Q: How does a binder grip exposed β-strands where greasy side chains lie among polar and charged ones? That is the problem posed by this PilZ domain-containing protein from Streptosporangiaceae.

The target: MSHLPLPKSALYVCVDDDTGHRSRLEAITADTIVIAAPADAKKLVAAEVGSHLTVSWINEDGRVVLPVLLERITTGPAERWHLRPLGEPRQAGRRRHERGGGGEKMRISTLTAQPAVTFNSTLLDLSEKALRCWAPASDIAVGEELHVQVMLSTGVLSHIGKVTIVREAPDGIGQHIVVSFHSLPAPTVQIIRRYLFVWSSRQTRQTEHATAPDTAGADADPASQARQPERTAAPARL

The starting minibinder, 79 residues long: LEIDGVRIWLLPWFTEDDGERYLVLSTLFENDKGDTNEDRFVFELPPGVDEEDVRVDVTITGIDADNLDTIEVEATLRI

The two are predicted to dock like this:
Amino acid sequence: MSHLPLPKSALYVCVDDDTGHRSRLEAITADTIVIAAPADAKKLVAAEVGSHLTVSWINEDGRVVLPVLLERITTGPAERWHLRPLGEPRQAGRRRHERGGGGEKMRISTLTAQPAVTFNSTLLDLSEKALRCWAPASDIAVGEELHVQVMLSTGVLSHIGKVTIVREAPDGIGQHIVVSFHSLPAPTVQIIRRYLFVWSSRQTRQTEHATAPDTAGADADPASQARQPERTAAPARL
Amino acid sequence: LEIDGVRIWLLPWFTEDDGERYLVLSTLFENDKGDTNEDRFVFELPPGVDEEDVRVDVTITGIDADNLDTIEVEATLRI
Repeated sequence: MSHLPLPKSALYVCVDDDTGHRSRLEAITADTIVIAAPADAKKLVAAEVGSHLTVSWINEDGRVVLPVLLERITTGPAERWHLRPLGEPRQAGRRRHERGGGGEKMRISTLTAQPAVTFNSTLLDLSEKALRCWAPASDIAVGEELHVQVMLSTGVLSHIGKVTIVREAPDGIGQHIVVSFHSLPAPTVQIIRRYLFVWSSRQTRQTEHATAPDTAGADADPASQARQPERTAAPARL
Repeated sequence: LEIDGVRIWLLPWFTEDDGERYLVLSTLFENDKGDTNEDRFVFELPPGVDEEDVRVDVTITGIDADNLDTIEVEATLRI
């Protein structure tokens, strides 16, 4: 089971796809998954030994589901449910909002003063709900609102978002921050969607070329140039 | 900059993509309720123009702290 979560990871148990009850993975053997008793387990209709259940968890590609048989409930210091897989884990779908990209130039502006304090940044990944980027060491705090600008191949993304995560970069140089979008205008959502579609298509073609025998005449189409909407206006000075 | 209860930021960004230089200008508006709006302009810079010589003419009309959607911005690059 190459996609099983790590021990102590959260997972959810349900009879159908309607409602999941939170649990925790305790142990994995060759053919048995041991979990903590799910939250509010007494409310699981027909959850008894011999029941067919669905277990789900989140991986980097979204939600994974696994049909299981409830083989045994043990008591001890804590109640444990022993589950037997009834098939292979299945990726139930992509994350609600696909992530992708990386490497694009960015500009970040704090809005706490006039004029704003700005600095350059680099995109790490992007979805319709958030971006993650590298920033030099700074006083950026969780909860702070920032203006972000990203030069994407499909257009310039600009928006005011809220910092939801600040972490030291893995190499100790600077920070990784997550800026969550509150409400993107529809044109901006389309810039992101087109960008992620192009990015995903390149990943698929690269994988296919790496595994296929070389064939004469195939020509990869280059990525299209970014299109940038513009407005015109009367003069002012910067 | 604040006019009639609306905070205004002009945020220029000189950048490049595929050898072409750009000025990306964002005009941001915020009222005291925390509502925001934004207009964005992208100007391709002529070859050889120094960034310090670039001017942008910006006109803002329709400022209304109760409805940021009435704000209209015009921006024109001037060398």

A: It has to cover nonpolar surface while finding partners for the polar groups it shields from water. All structures and outcomes here are computed rather than measured.

Q: What does V56T do, on the binder's fifth strand?

A: The predicted effect is negative. Valine only grazes target A236, and with threonine the model finds no reliable placement for the binder. So light a contact does not explain the loss.

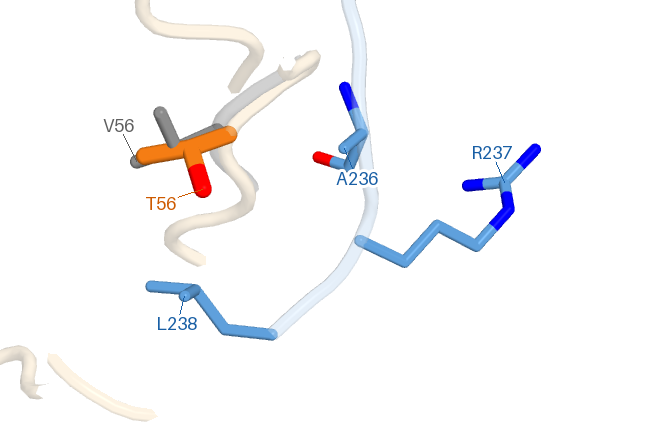
V56T laid onto the earlier pose near target A236, R237 and L238, with the old side chain gray, the new one orange and target residues blue. Dashes in these pictures mark polar contacts in a single prediction; the description keeps to bonds found in a majority of the models.

Q: And V56I, which keeps that position nonpolar?

A: This variant is also less likely to bind, by the model, and its placement is again uncertain. Since both a polar and a larger replacement fall short, valine may suit the binder's own fold. V56 stays.

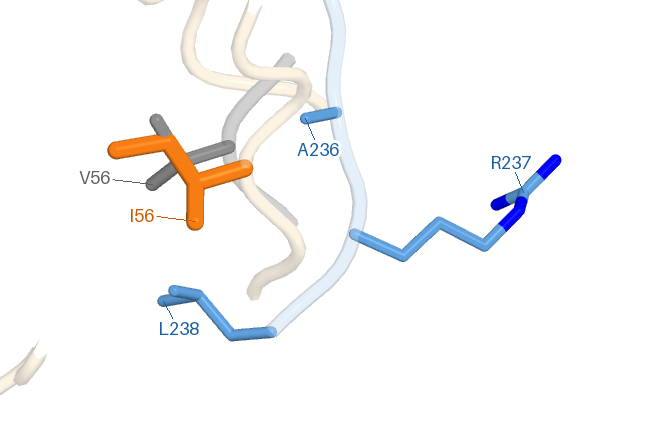
V56I laid onto the earlier pose, beside target A236, R237 and L238.

Q: What about R40V, on strand 4?

A: The predicted effect is strongly positive. Arginine lies against target V156 and hydrogen-bonds to its backbone and to S158; valine simply rests on S158. The binder shifts, bringing its Y22 onto target M151 and its V42 onto V156, while its I8 loses a backbone hydrogen bond to target Q114. A compact side chain probably lets the sheets fit together better. R40V is carried forward in the best design so far.

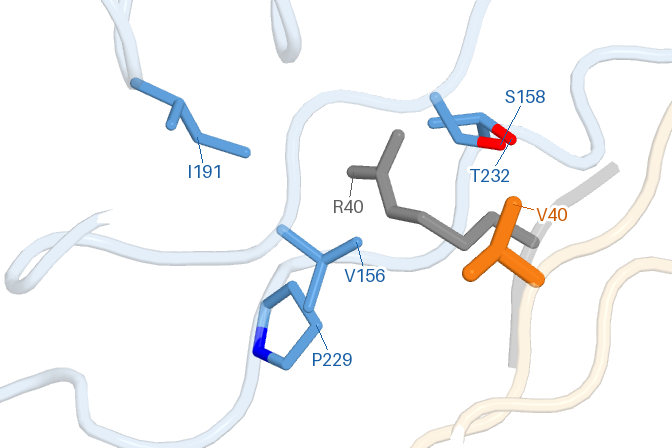
R40V, with target residues including V156 and S158.

Q: How does W13Q fare on that background?

A: By the model, it is much less likely to bind. The tryptophan, on strand 2, spreads across target K105, M106, R107, Q149, V150 and M151. With glutamine, no dependable arrangement emerges, suggesting that the broad ring anchors the interface. W13 stays.

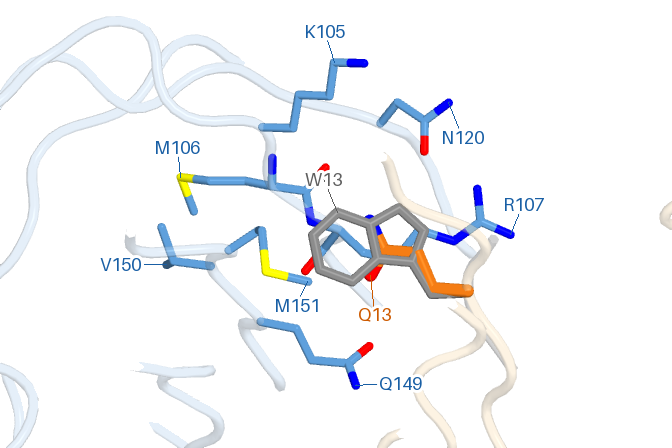
W13Q laid onto the earlier pose, among target K105 to R107 and Q149 to M151.

Q: What happens with E38A, on strand 4?

A: Its predicted effect is negative. Glutamate hydrogen-bonds to target H147 and S158, whereas alanine makes no lasting contact. As the binder moves, its S26 trades target H147 for Q149 and S158, and its E16 gains a backbone hydrogen bond to target K105. These apparently cannot replace the glutamate's bonds, and E38 is retained.

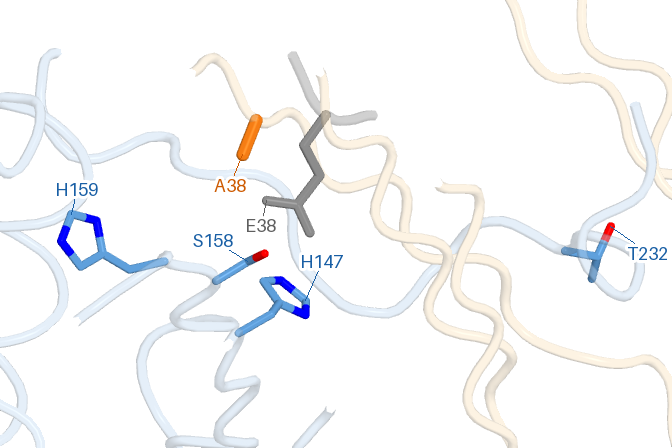
E38A, near target H147, S158 and H159.

Q: E30R reverses a charge on strand 3. What follows?

A: The variant is more likely to bind, by the model. Glutamate has no stable partner, and in the starting design it sits near the like charge of target E145. Arginine forms a salt bridge with E145, the probable source of the gain. In the adjusted pose, binder L11 gains a backbone hydrogen bond to target Q149, binder S26 switches from H147 to Q149 and S158, and binder W9 leaves Q114. The best design so far becomes E30R/R40V.

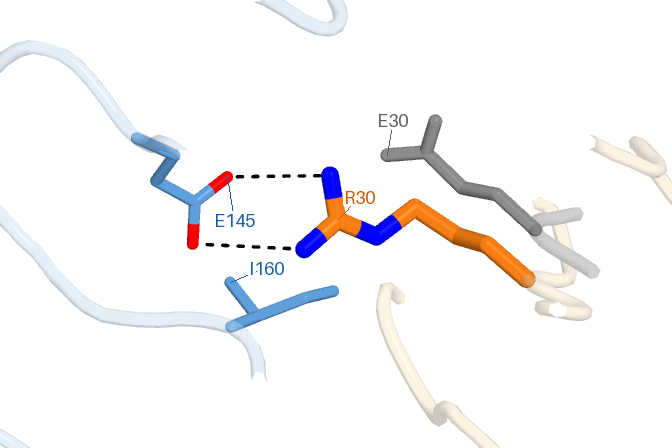
E30R, with target E145 and I160.

Q: And Y22D, on the same strand?

A: The predicted effect is strongly negative. Tyrosine leans on target M151, and aspartate holds nothing. Binder D17 also leaves M151, W13 slips from target V150, and L11 loses its bond to target Q149. A small charged group is probably a poor neighbor for methionine. Y22 stays.

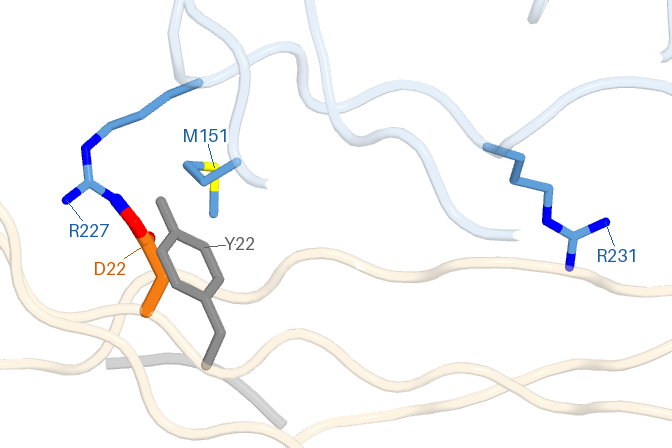
Y22D, near target M151, R227 and R231.

Q: What does W13S do?

A: It makes binding far less likely, by the model. Of the wide target patch under tryptophan, serine touches only R107. The binder resettles, with its T15, V24 and L28 meeting target M151, Q149 and H147 respectively, but that does not compensate. As with glutamine, the missing aromatic surface seems decisive, and the edit is dropped.

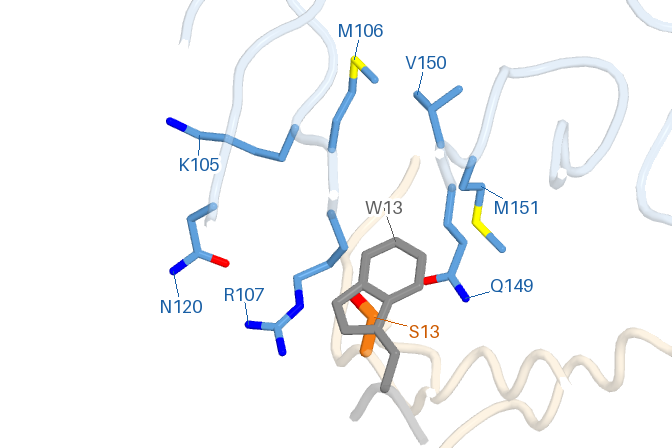
W13S, among target K105 to R107 and Q149 to M151.

Q: What about N37K, on strand 4?

A: Here the predicted effect is positive. The pose changes, but neither asparagine nor lysine keeps hold of the target, so the contacts leave the gain unexplained. The best design so far is now E30R/N37K/R40V.

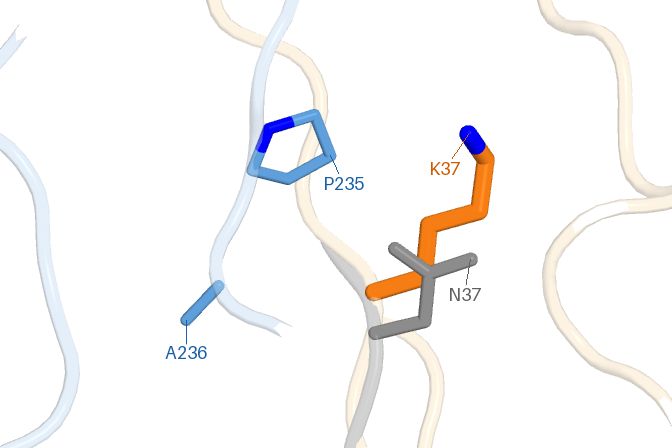
N37K, with target P235 and A236.

Q: How does L11Q, on strand 2, compare with that?

A: It is less likely to bind, by the model. Leucine nestles against target S109 and H147, with a backbone hydrogen bond to Q149. Glutamine still touches H147 and hydrogen-bonds to S109, but the backbone bond disappears. Binder S26 reverts from target Q149 and S158 to H147, and binder W9 picks up A113 and A116. The new contacts seem a poor trade for leucine's fit, so L11 stays.

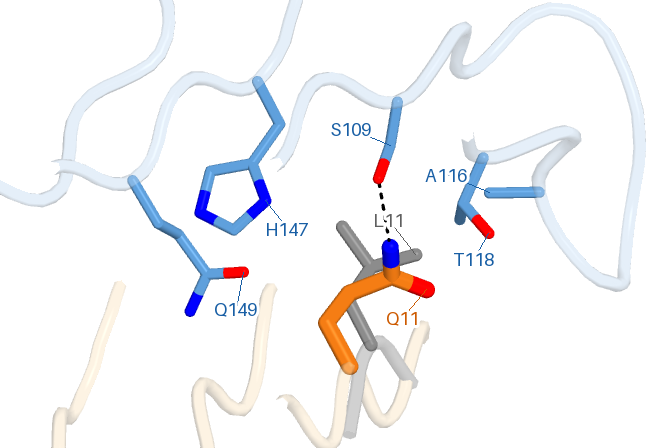
L11Q, with target residues including S109, H147 and Q149.

Q: And L11T?

A: The predicted effect is negative, and large. Threonine only skims target S109, H147 and Q149. As with glutamine, binder S26 changes partners and binder E38 stops resting against H147. Threonine may lose more because it is too short to fill the space. The edit is set aside.

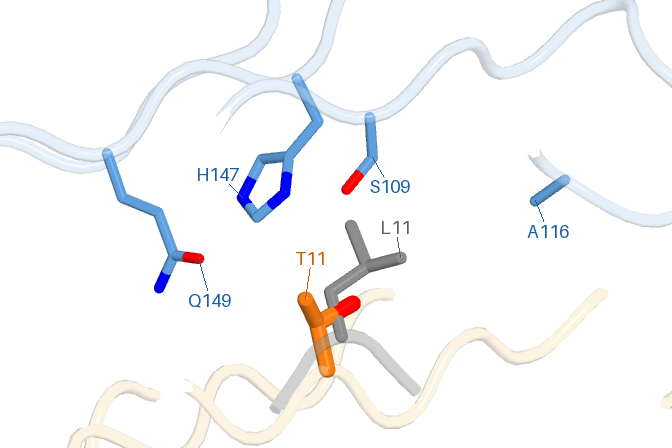
L11T, near target S109, A116, H147 and Q149.

Q: What comes of V42N, on strand 4?

A: Binding becomes less likely, by the model. Both side chains touch target V156, but the binder shifts, losing the hydrogen bonds from its L11 and S26 to target Q149, and from S26 to S158. An amide presumably matches that nonpolar neighbor less well. V42 is kept.

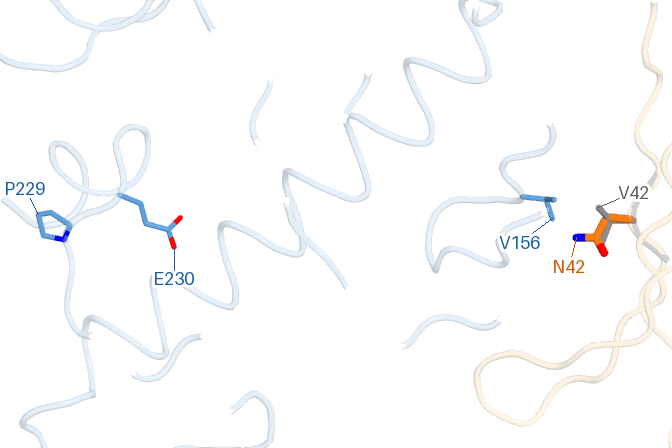
V42N, beside target V156, P229 and E230.

Q: What about K33E, a charge reversal in a binder loop?

A: The predicted effect is about neutral. Neither residue consistently engages the target, and the best design so far keeps K33.

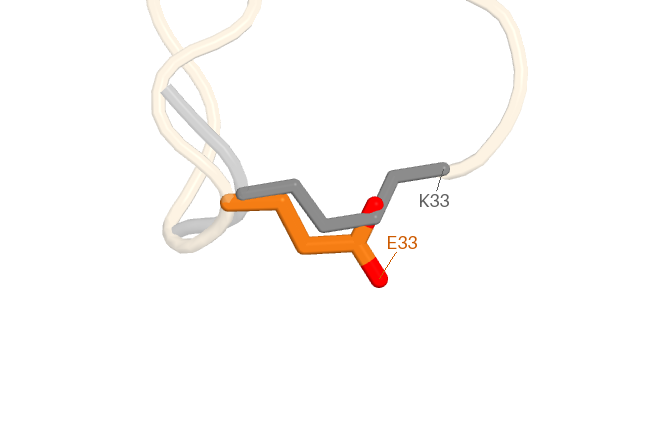
K33E, with no target residue close enough to be drawn.

Q: How does Y22E fare?

A: The model makes it much less likely to bind. In this background tyrosine only brushes target M151, as does glutamate, so that contact alone explains little. The binder moves, however: its E16 loses a salt bridge to target K105, and its L11 and S26 lose hydrogen bonds to Q149. Taken with Y22D, this suggests that an acid here disturbs how the sheets align. Tyrosine stays.

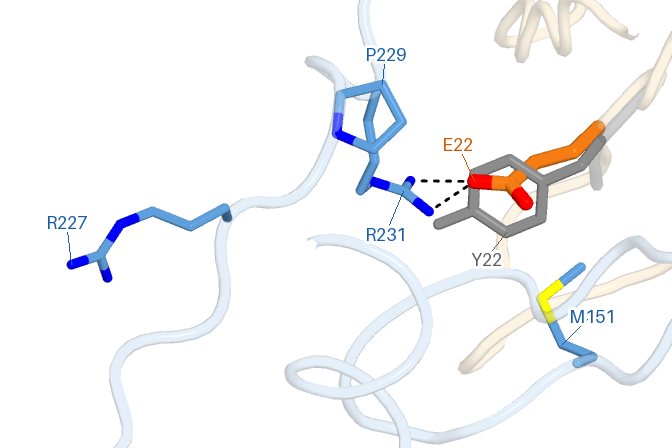
Y22E, near target M151, R227, P229 and R231.

Q: And D39N, on strand 4?

A: It is about as likely to bind as before, by the model. The pose moves, but neither side chain has a persistent target contact, and the edit is not carried forward.

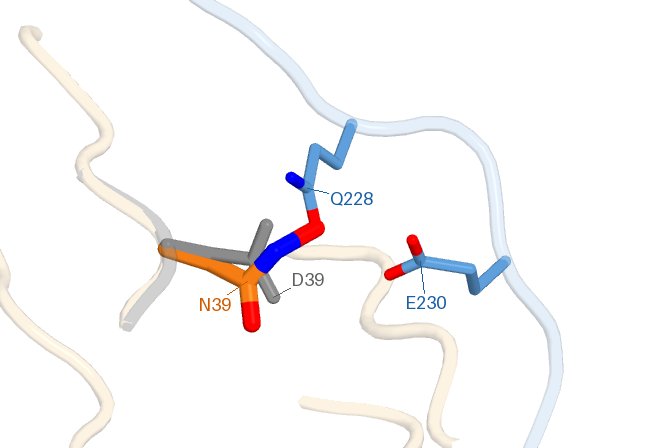
D39N, with the old binder laid onto the new pose near target Q228 and E230.

Q: Which design is best overall?

A: E30R/N37K/R40V. By the model it is far more likely to bind than the start, and its interface is predicted with confidence.

Its sequence: LEIDGVRIWLLPWFTEDDGERYLVLSTLFRNDKGDTKEDVFVFELPPGVDEEDVRVDVTITGIDADNLDTIEVEATLRI

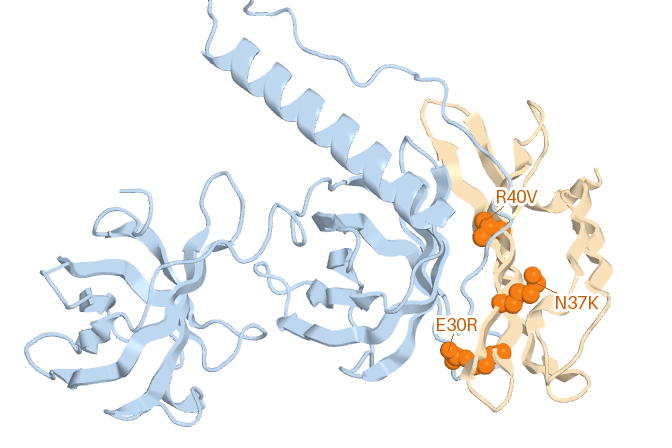
The whole final complex, with the target pale blue, the binder pale orange and the E30R/N37K/R40V side chains as orange spheres.

Q: So what does this target want from a binder?

A: The predictions favor a sheet that combines nonpolar cover with well-placed polar partners. On the binder, that means a broad aromatic W13 over the target strands bearing R107 and Q149, L11 against S109 and H147, a compact V40 on S158, a nonpolar V42 on V156, and Y22 near M151. Binder E38 supplies hydrogen bonds to target H147 and S158, and binder S26 to Q149 and S158, while binder R30 and E16 pair with target E145 and K105. Binder K37 and V56 are also favored, for reasons the contacts do not reveal.

The predictions disfavor smaller polar residues at binder position 13, acids at 22 or 30, polar replacements at 11 or 42, alanine at 38, and a long arginine at 40.